Side-chain changes in a minibinder designed against bacterial TsaB

The starting design was a 68-residue minibinder that laid its first and fourth helices against a helical surface of bacterial TsaB, the type 1 dimerization subunit of the tRNA (adenosine(37)-N6)-threonylcarbamoyltransferase complex. All structures and binding outcomes here are predictions, with no experimental measurements behind them.

Target sequence: MFLFINTSENKKLTAALVSDKRAVLDKINLEINQNHSEKLLPAVEKILKRNKIVLKDLAGVGVAAGPGSFTGVRVGVAATNALGFALDIPVVGVKCEKGKNLIREAFGNFEAGKFSRPAMPVYKI

Starting binder: MSERRRAYREKLEILLKVPEEQADELGQYAVARVSGEEPPSEEAEEARRALRPDQRAAFDIFKRLLQQ

Structure prediction before any mutation:
């Protein structure tokens, strides 16, 4: 079971749950106003709860790595790295490009072993 | 309690890349929220308020996993 997070847009937050068979099982799209940090964990918990799984059931996490909303991308990447760190599971960042299926690319990277552990969060001092 | 606080401090220092003192107060925050017996100290609350949005998202996930 894999989680995908997209916080690369200022007005939108996406969380998706992907099966081991590459099927998107569930997806949440939230309209937000640049408050990704406040909305992300609740959205993740919601998608897991309605699918009757918990964070410890995750086998990997993918994230939209940008380019996009500066703060939004950083929040998504930091959250994904926290999950990878705390759960000891693989994470992958995928570059945002027009027309690209980010979930498909993230899953392909997991299958090809093209994942980072840990991914490097971008922090400003 | 001090052993758990120290273990959380060490993990949070790595995860968030914050000074040891801030990581220690965040460790106290996490212990307090997991136990539920007392609220975090004011110093611990301030340590969490000082986090950037990305650091706070990461910390909240870490804390949530301790509660499972």
């Amino acid at each position: 079971m894999f989680l995908f997070i997209n916080t690369s847009e200022n007005k939108k937050l996406t969380a998706a749950l992907v099966s081991d068979k590459r099927a998107v099982l569930d997806k949440i799209n939230l309209e937000i106003n640049q408050n990704h940090s406040e909305k992300l964990l609740p959205a993740v918990e919601k998608i897991l709860k309605r699918n009757k799984i918990v964070l410890k059931d995750l086998a990997g996490v993918g994230v939209a790595a940008g380019p996009g909303s500066f703060t939004g991308v950083r929040v998504g990447v930091a959250a994904t790295n926290a999950l990878g760190f705390a759960l000891d599971i693989p994470v992958v960042g995928v570059k945002c490009e027009k027309g690209k299926n980010l979930i498909r690319e993230a899953f392909g990277n997991f299958e090809a072993g093209k994942f980072s552990r840990p991914a490097m969060p971008v922090y400003k001092i | 309690m001090s052993e758990r606080r120290r273990a959380y401090r060490e993990k949070l220092e790595i995860l968030l890349k914050v000074p040891e003192e801030q990581a220690d107060e965040l460790g106290q925050y996490a212990v307090a929220r997991v136990s539920g017996e007392e609220p975090p100290s004011e110093e611990a609350e301030e340590a969490r308020r000082a986090l950037r949005p990305d650091q706070r998202a990461a910390f909240d996930i870490f804390k949530r996993l301790l509660q499972q």

From binder helix 1, K11, I14 and L15 gathered around target F85, and L15 also reached target A82. Along helix 4, A58, I61 and L65 covered a nonpolar strip running from target A78 to L87, while D54 and R64 formed salt bridges with target R74 and E45, respectively. Each variant was made from, and compared with, the incumbent, the best design up to that point. Changed positions always belong to the binder.

Variant 1 changed I to P at position 14, R to M at 52, Q to E at 55 and R to Q at 64. I14 had touched target F85, R52 lay near the like-charged target R74, Q55 had no lasting contact, and R64 met target L41 and E45. Predicted affinity decreased sharply, and no reliable binding pose emerged. Proline may have distorted helix 1, and glutamine cannot form a salt bridge.

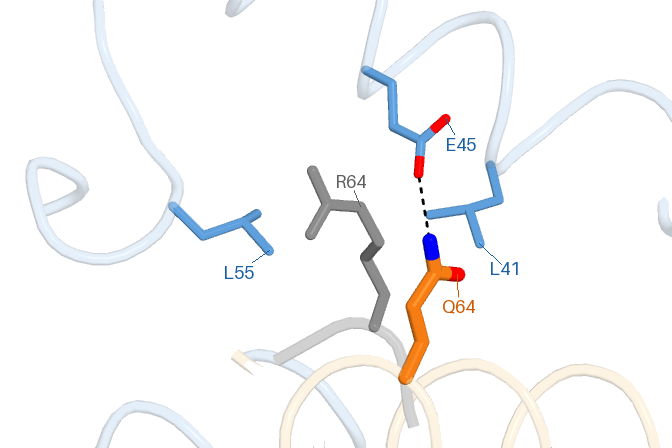
R to Q at position 64 beside target L41, E45 and L55, with the old side chain gray, the new one orange and target residues blue. These views use one predicted model apiece and draw its polar contacts as dashes; a bond that most other predictions lack is treated as absent in the text.

Variant 2 changed I to A at position 14, L to Q at 15, D to L at 54 and I to M at 61. The first two had flanked target F85, D54 paired with target R74, and I61 covered target A79, A82 and L83. The set was predicted to be severely damaging. The binder could not be placed with confidence, perhaps because nonpolar surface and a charge pair were removed together.

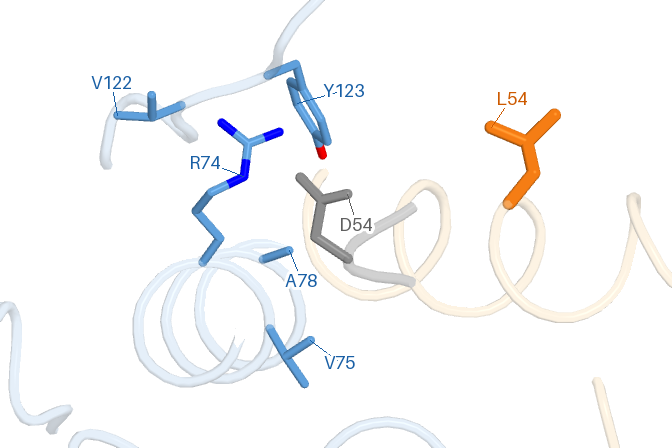
D to L at position 54, overlaid on the earlier pose near target R74, V75 and A78.

Variant 3 changed only L to T at position 65, where leucine had rested against target L55, A86 and L87. Predicted affinity increased, and this became the incumbent. Threonine kept the contacts with target A86 and L87 but gave up L55. A shorter, branched side chain may have fitted more comfortably, although the contacts alone did not explain the gain.

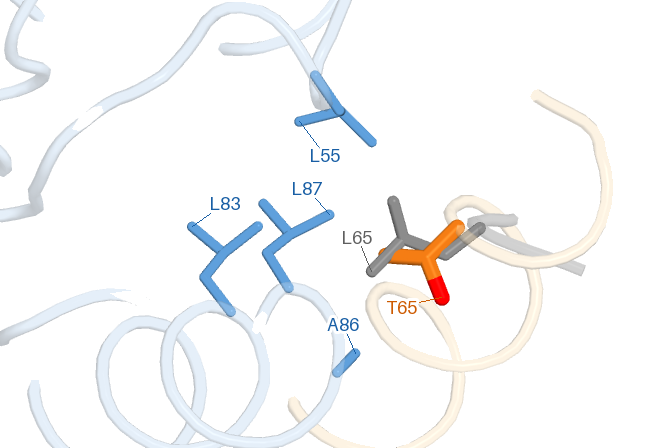
L to T at position 65 with target L55, L83, A86 and L87.

Variant 4 combined D to G at position 54, R to N at 56, A to L at 58 and Q to E at 68. D54 had contacted target R74 and V75, A58 target A78, and Q68 target V54, L55 and K56; R56 had no regular partner. The changes were predicted to destabilize the complex greatly, leaving no dependable pose. Glycine may have loosened helix 4, and leucine may have crowded the target surface.

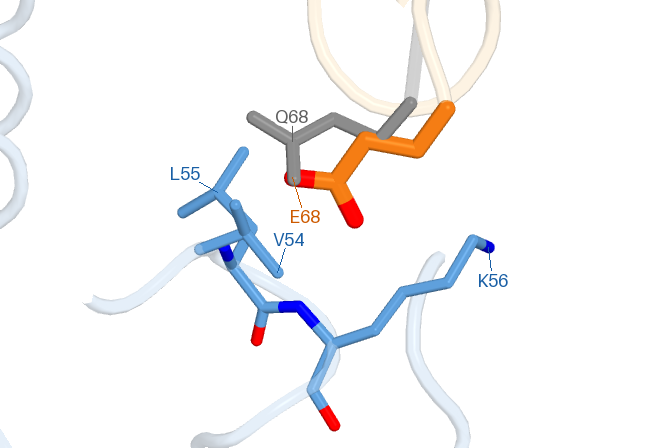
Q to E at position 68, overlaid on the earlier pose near target V54, L55 and K56.

Variant 5 changed I to Q at position 14, E to R at 20, I to V at 61 and L to Q at 66. I14 had touched target F85, and I61 target L41, A79, A82 and L83; the others made no consistent contact. The set was predicted to be advantageous, and all four changes were carried forward. Q14 stayed on target F85, V61 lost only target L41, and binder F62 now met F85. The smaller valine might have let helix 4 settle, but its contribution was not isolated.

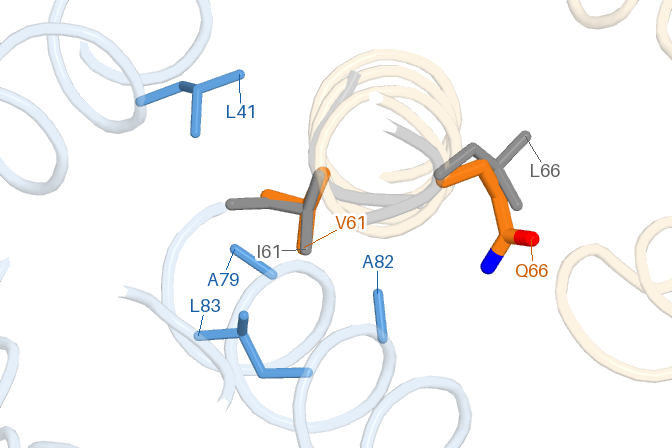
I to V at position 61 and L to Q at 66 with target L41, A79, A82 and L83.

Variant 6 changed L to F at position 15, R to Q at 52, R to Y at 64 and T to I at 65. L15 had lain on target A82 and F85, R52 near target R74, R64 on target L41 and E45, and T65 on target A86 and L87. Predicted affinity decreased steeply. F15, Y64 and I65 additionally reached target N81, L55 and L83, respectively, but the E45 salt bridge vanished, Q14 left target F85, and D54 left target V75. The added bulk probably shifted the binder.

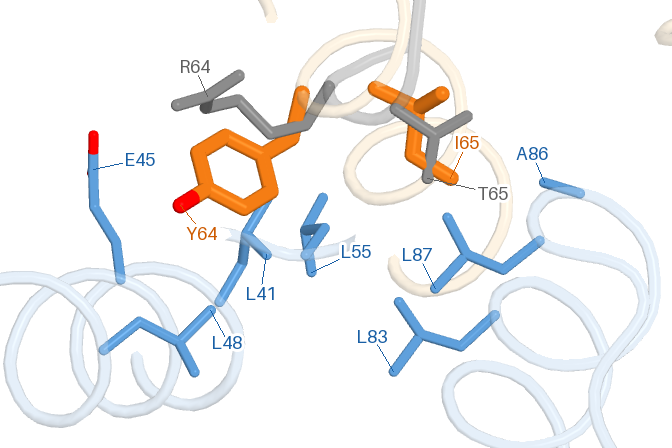
T to I at position 65 and R to Y at 64 with target L41, E45, L55, L83, A86 and L87.

Variant 7 changed E to D at position 10 in helix 1, K to G at 17 in a loop, V to A at 31 in helix 2 and E to V at 45 in helix 3. None had consistently touched the target. The combination was predicted to stabilize the complex and became the incumbent. The new residues also stayed off the target, so contacts offered no explanation; an effect on the binder's fold was possible.

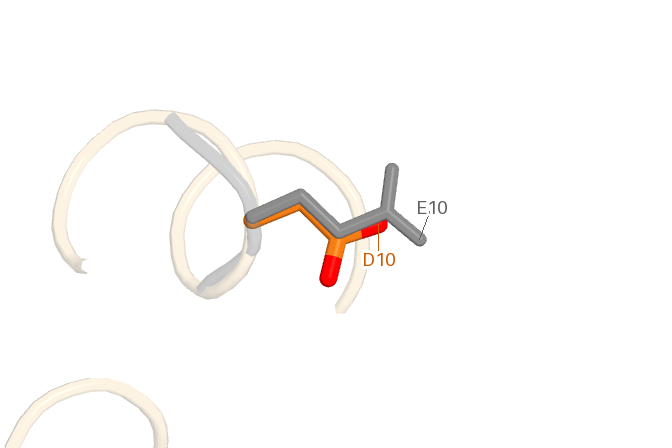
E to D at position 10, with no target residue near enough to draw.

Variant 8 changed L to W at position 15, A to I at 58, R to V at 64 and Q to F at 68. Their target partners had been, in order, A82 and F85; A78; L41 and E45; and L55. Predicted affinity decreased greatly. W15 reached target P121 and I58 added target A82, but V64 lost the salt bridge, F68 made no lasting contact, and K11 and Q14 came off target F85. Larger side chains may have pushed helix 1 out of place.

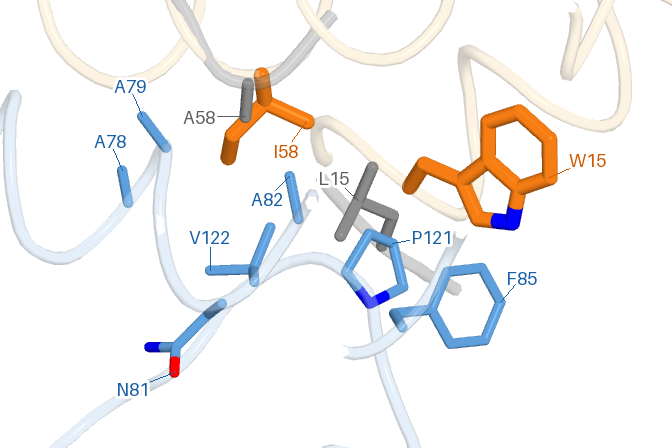
L to W at position 15 and A to I at 58 with target A78, A82, F85 and P121.

Variant 9 changed K to R at position 11, Q to Y at 14, D to S at 60 and T to S at 65. K11 and Q14 had touched target F85, D60 grazed target L41, and T65 met target A86 and L87. The set was predicted to be damaging. R11 and Y14 remained on F85 and S60 still grazed L41, but S65 only brushed the target. Losing threonine's methyl group was one plausible cause.

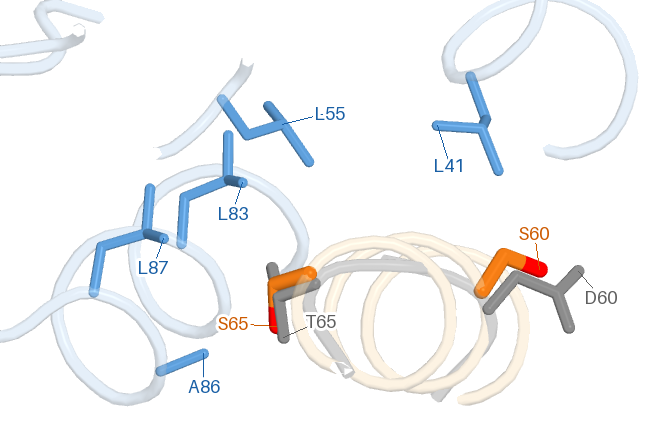
T to S at position 65 and D to S at 60 with target L41, A86 and L87.

Variant 10 changed R to K at position 64, where arginine had lain on target L41 and paired with target E45. This was predicted to be tolerated, with affinity essentially unchanged, and the incumbent stayed. Lysine kept both interactions and added target L55, whose backbone also hydrogen-bonded to binder Q68. Either long, positive side chain apparently served.

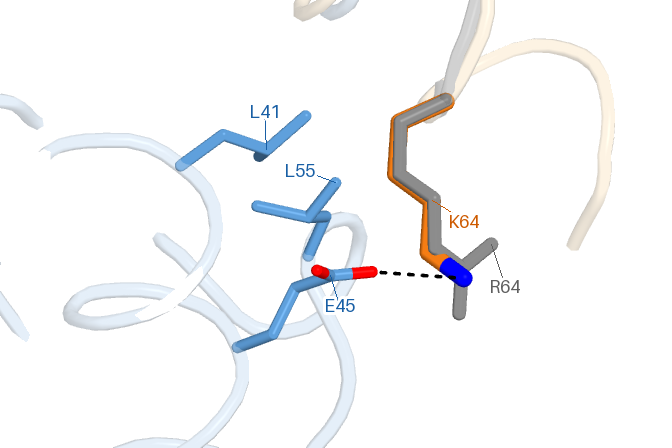
R to K at position 64 with target L41, E45 and L55.

Variant 11 changed K to Y at position 11, where lysine had leaned on target F85. A large decrease in predicted affinity followed. Tyrosine still touched F85, but binder F62 lost target F85 and A86. A rigid ring in place of a flexible chain may have disturbed the neighbouring packing.

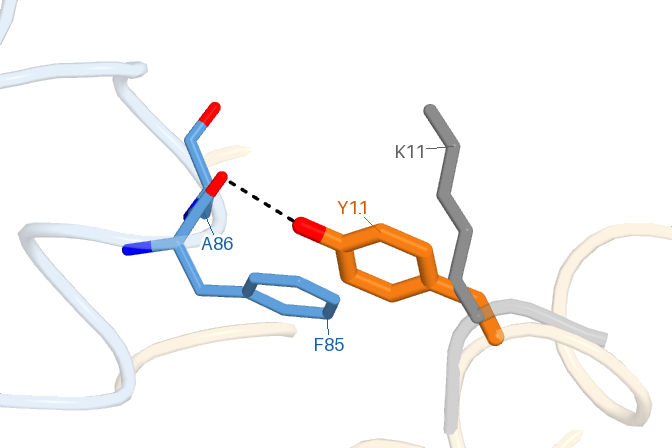
K to Y at position 11 with target F85 and A86.

Variant 12 changed A to H at position 58, which had faced target A78. This was predicted to destabilize the complex severely. Histidine met target A82 instead, while K11 and Q14 lost target F85 and L15 lost A82. Binder P53 and R56 gained target T71 and S37, as they had in variant 8, suggesting that bulk here tilted the binder.

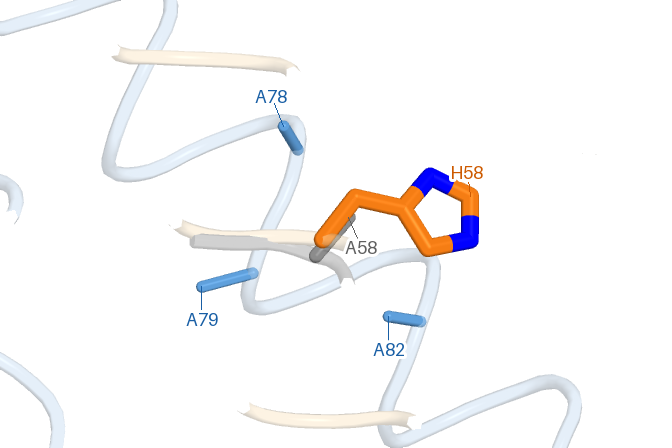
A to H at position 58 with target A78, A79 and A82.

Variant 13 changed P to D at position 53, F to Y at 62, and Q to N at both 66 and 68. P53 had skimmed target S37, T71 and V75, F62 rested on target F85 and A86, Q66 grazed A86, and Q68 met target L55. Predicted affinity decreased sharply, and the pose became uncertain. Tyrosine's hydroxyl may have suited the nonpolar patch poorly, but no single change could be blamed.

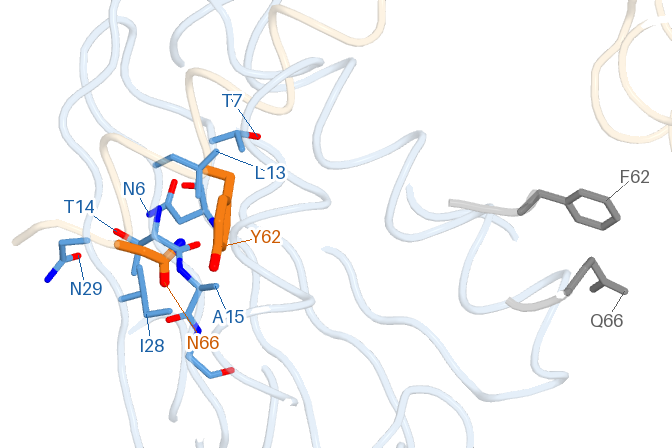
F to Y at position 62 and Q to N at 66, overlaid on the earlier pose, with target residues including N6, L13 and I28.

Variant 14 changed P to K at position 53, D to N at 60, V to R at 61 and Q to N at 66. V61 had sat against target A79, A82 and L83; the others made only glancing contacts. These changes were predicted to be highly damaging, and no trustworthy pose remained. A long, charged arginine was probably a poor match for that nonpolar site.

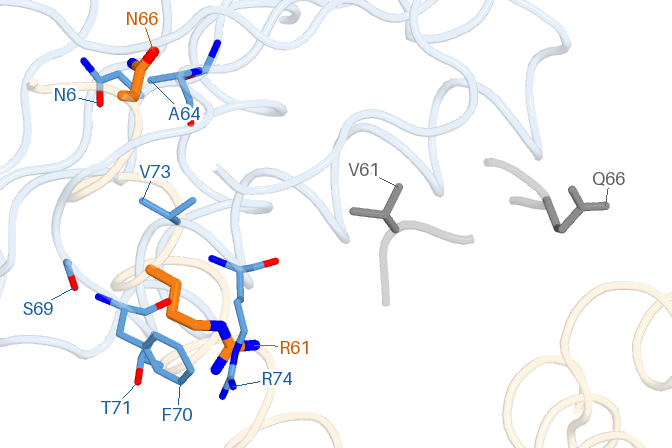
V to R at position 61 and Q to N at 66, overlaid on the earlier pose, with target residues including F70, T71 and R74.

Variant 15 changed D to W at position 54. In the incumbent, aspartate touched target R74 and V75, though no longer through a salt bridge. Predicted affinity decreased greatly. Tryptophan kept target R74 but traded V75 for A78, suggesting that a bulky neutral ring fitted this spot less well than a small acid.

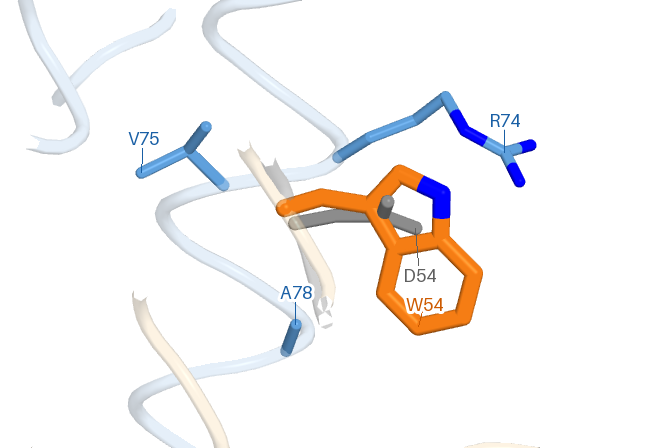
D to W at position 54 with target R74, V75 and A78.

Variant 16 changed Q to Y at position 14, P to D at 53, D to E at 54 and F to A at 62. Q14 had touched target F85, P53 skimmed the surface, D54 met target R74 and V75, and F62 covered target F85 and A86. The set was predicted to destabilize the complex strongly. No clear pose was found, possibly in part because the F62 ring was gone.

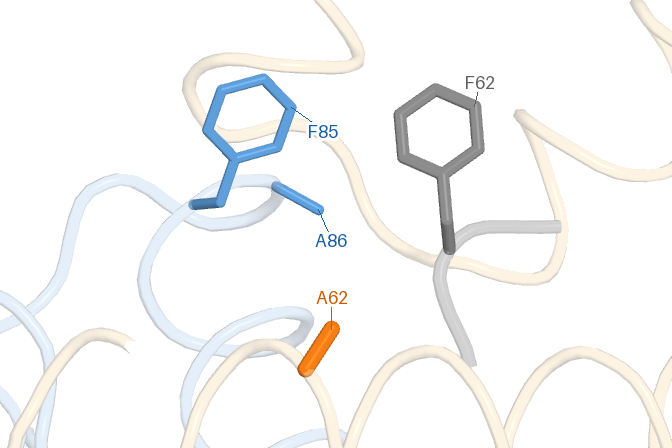
F to A at position 62, overlaid on the earlier pose near target F85 and A86.

The best design overall was variant 7, with predicted affinity far above that of the start. It carried the new residues D10, Q14, G17, R20, A31, V45, V61, T65 and Q66, and its interface was modelled with confidence.

Final binder: MSERRRAYRDKLEQLLGVPREQADELGQYAAARVSGEEPPSEEAVEARRALRPDQRAAFDVFKRTQQQ

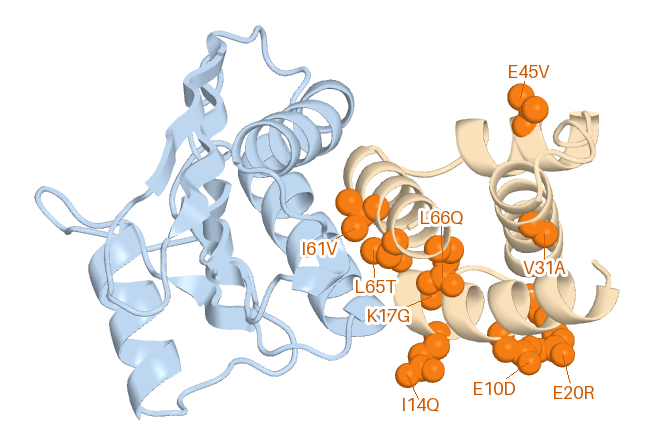
The final complex, with the target pale blue, the binder pale orange and side chains that differ from the start as orange spheres.

The predictions favored compact binder side chains along the target's alanine-rich helix: alanine at 58 against target A78, valine at 61 against target A79, A82 and L83, and threonine at 65 against target A86 and L87. Target F85 was best enclosed by flexible K11 and Q14 together with nonpolar L15 and F62. At the edges, the models favored a small acid at 54 beside target R74, and arginine or lysine at 64 paired with target E45. Single changes supported the preferences at 11, 54, 58, 64 and 65; the others rested on combinations. The predictions argued against rings at 11, 54 and 58 and, less directly, against proline in helix 1, charge at 61 and loss of charge at 64. New contacts did not compensate when the packing around target F85 was disrupted.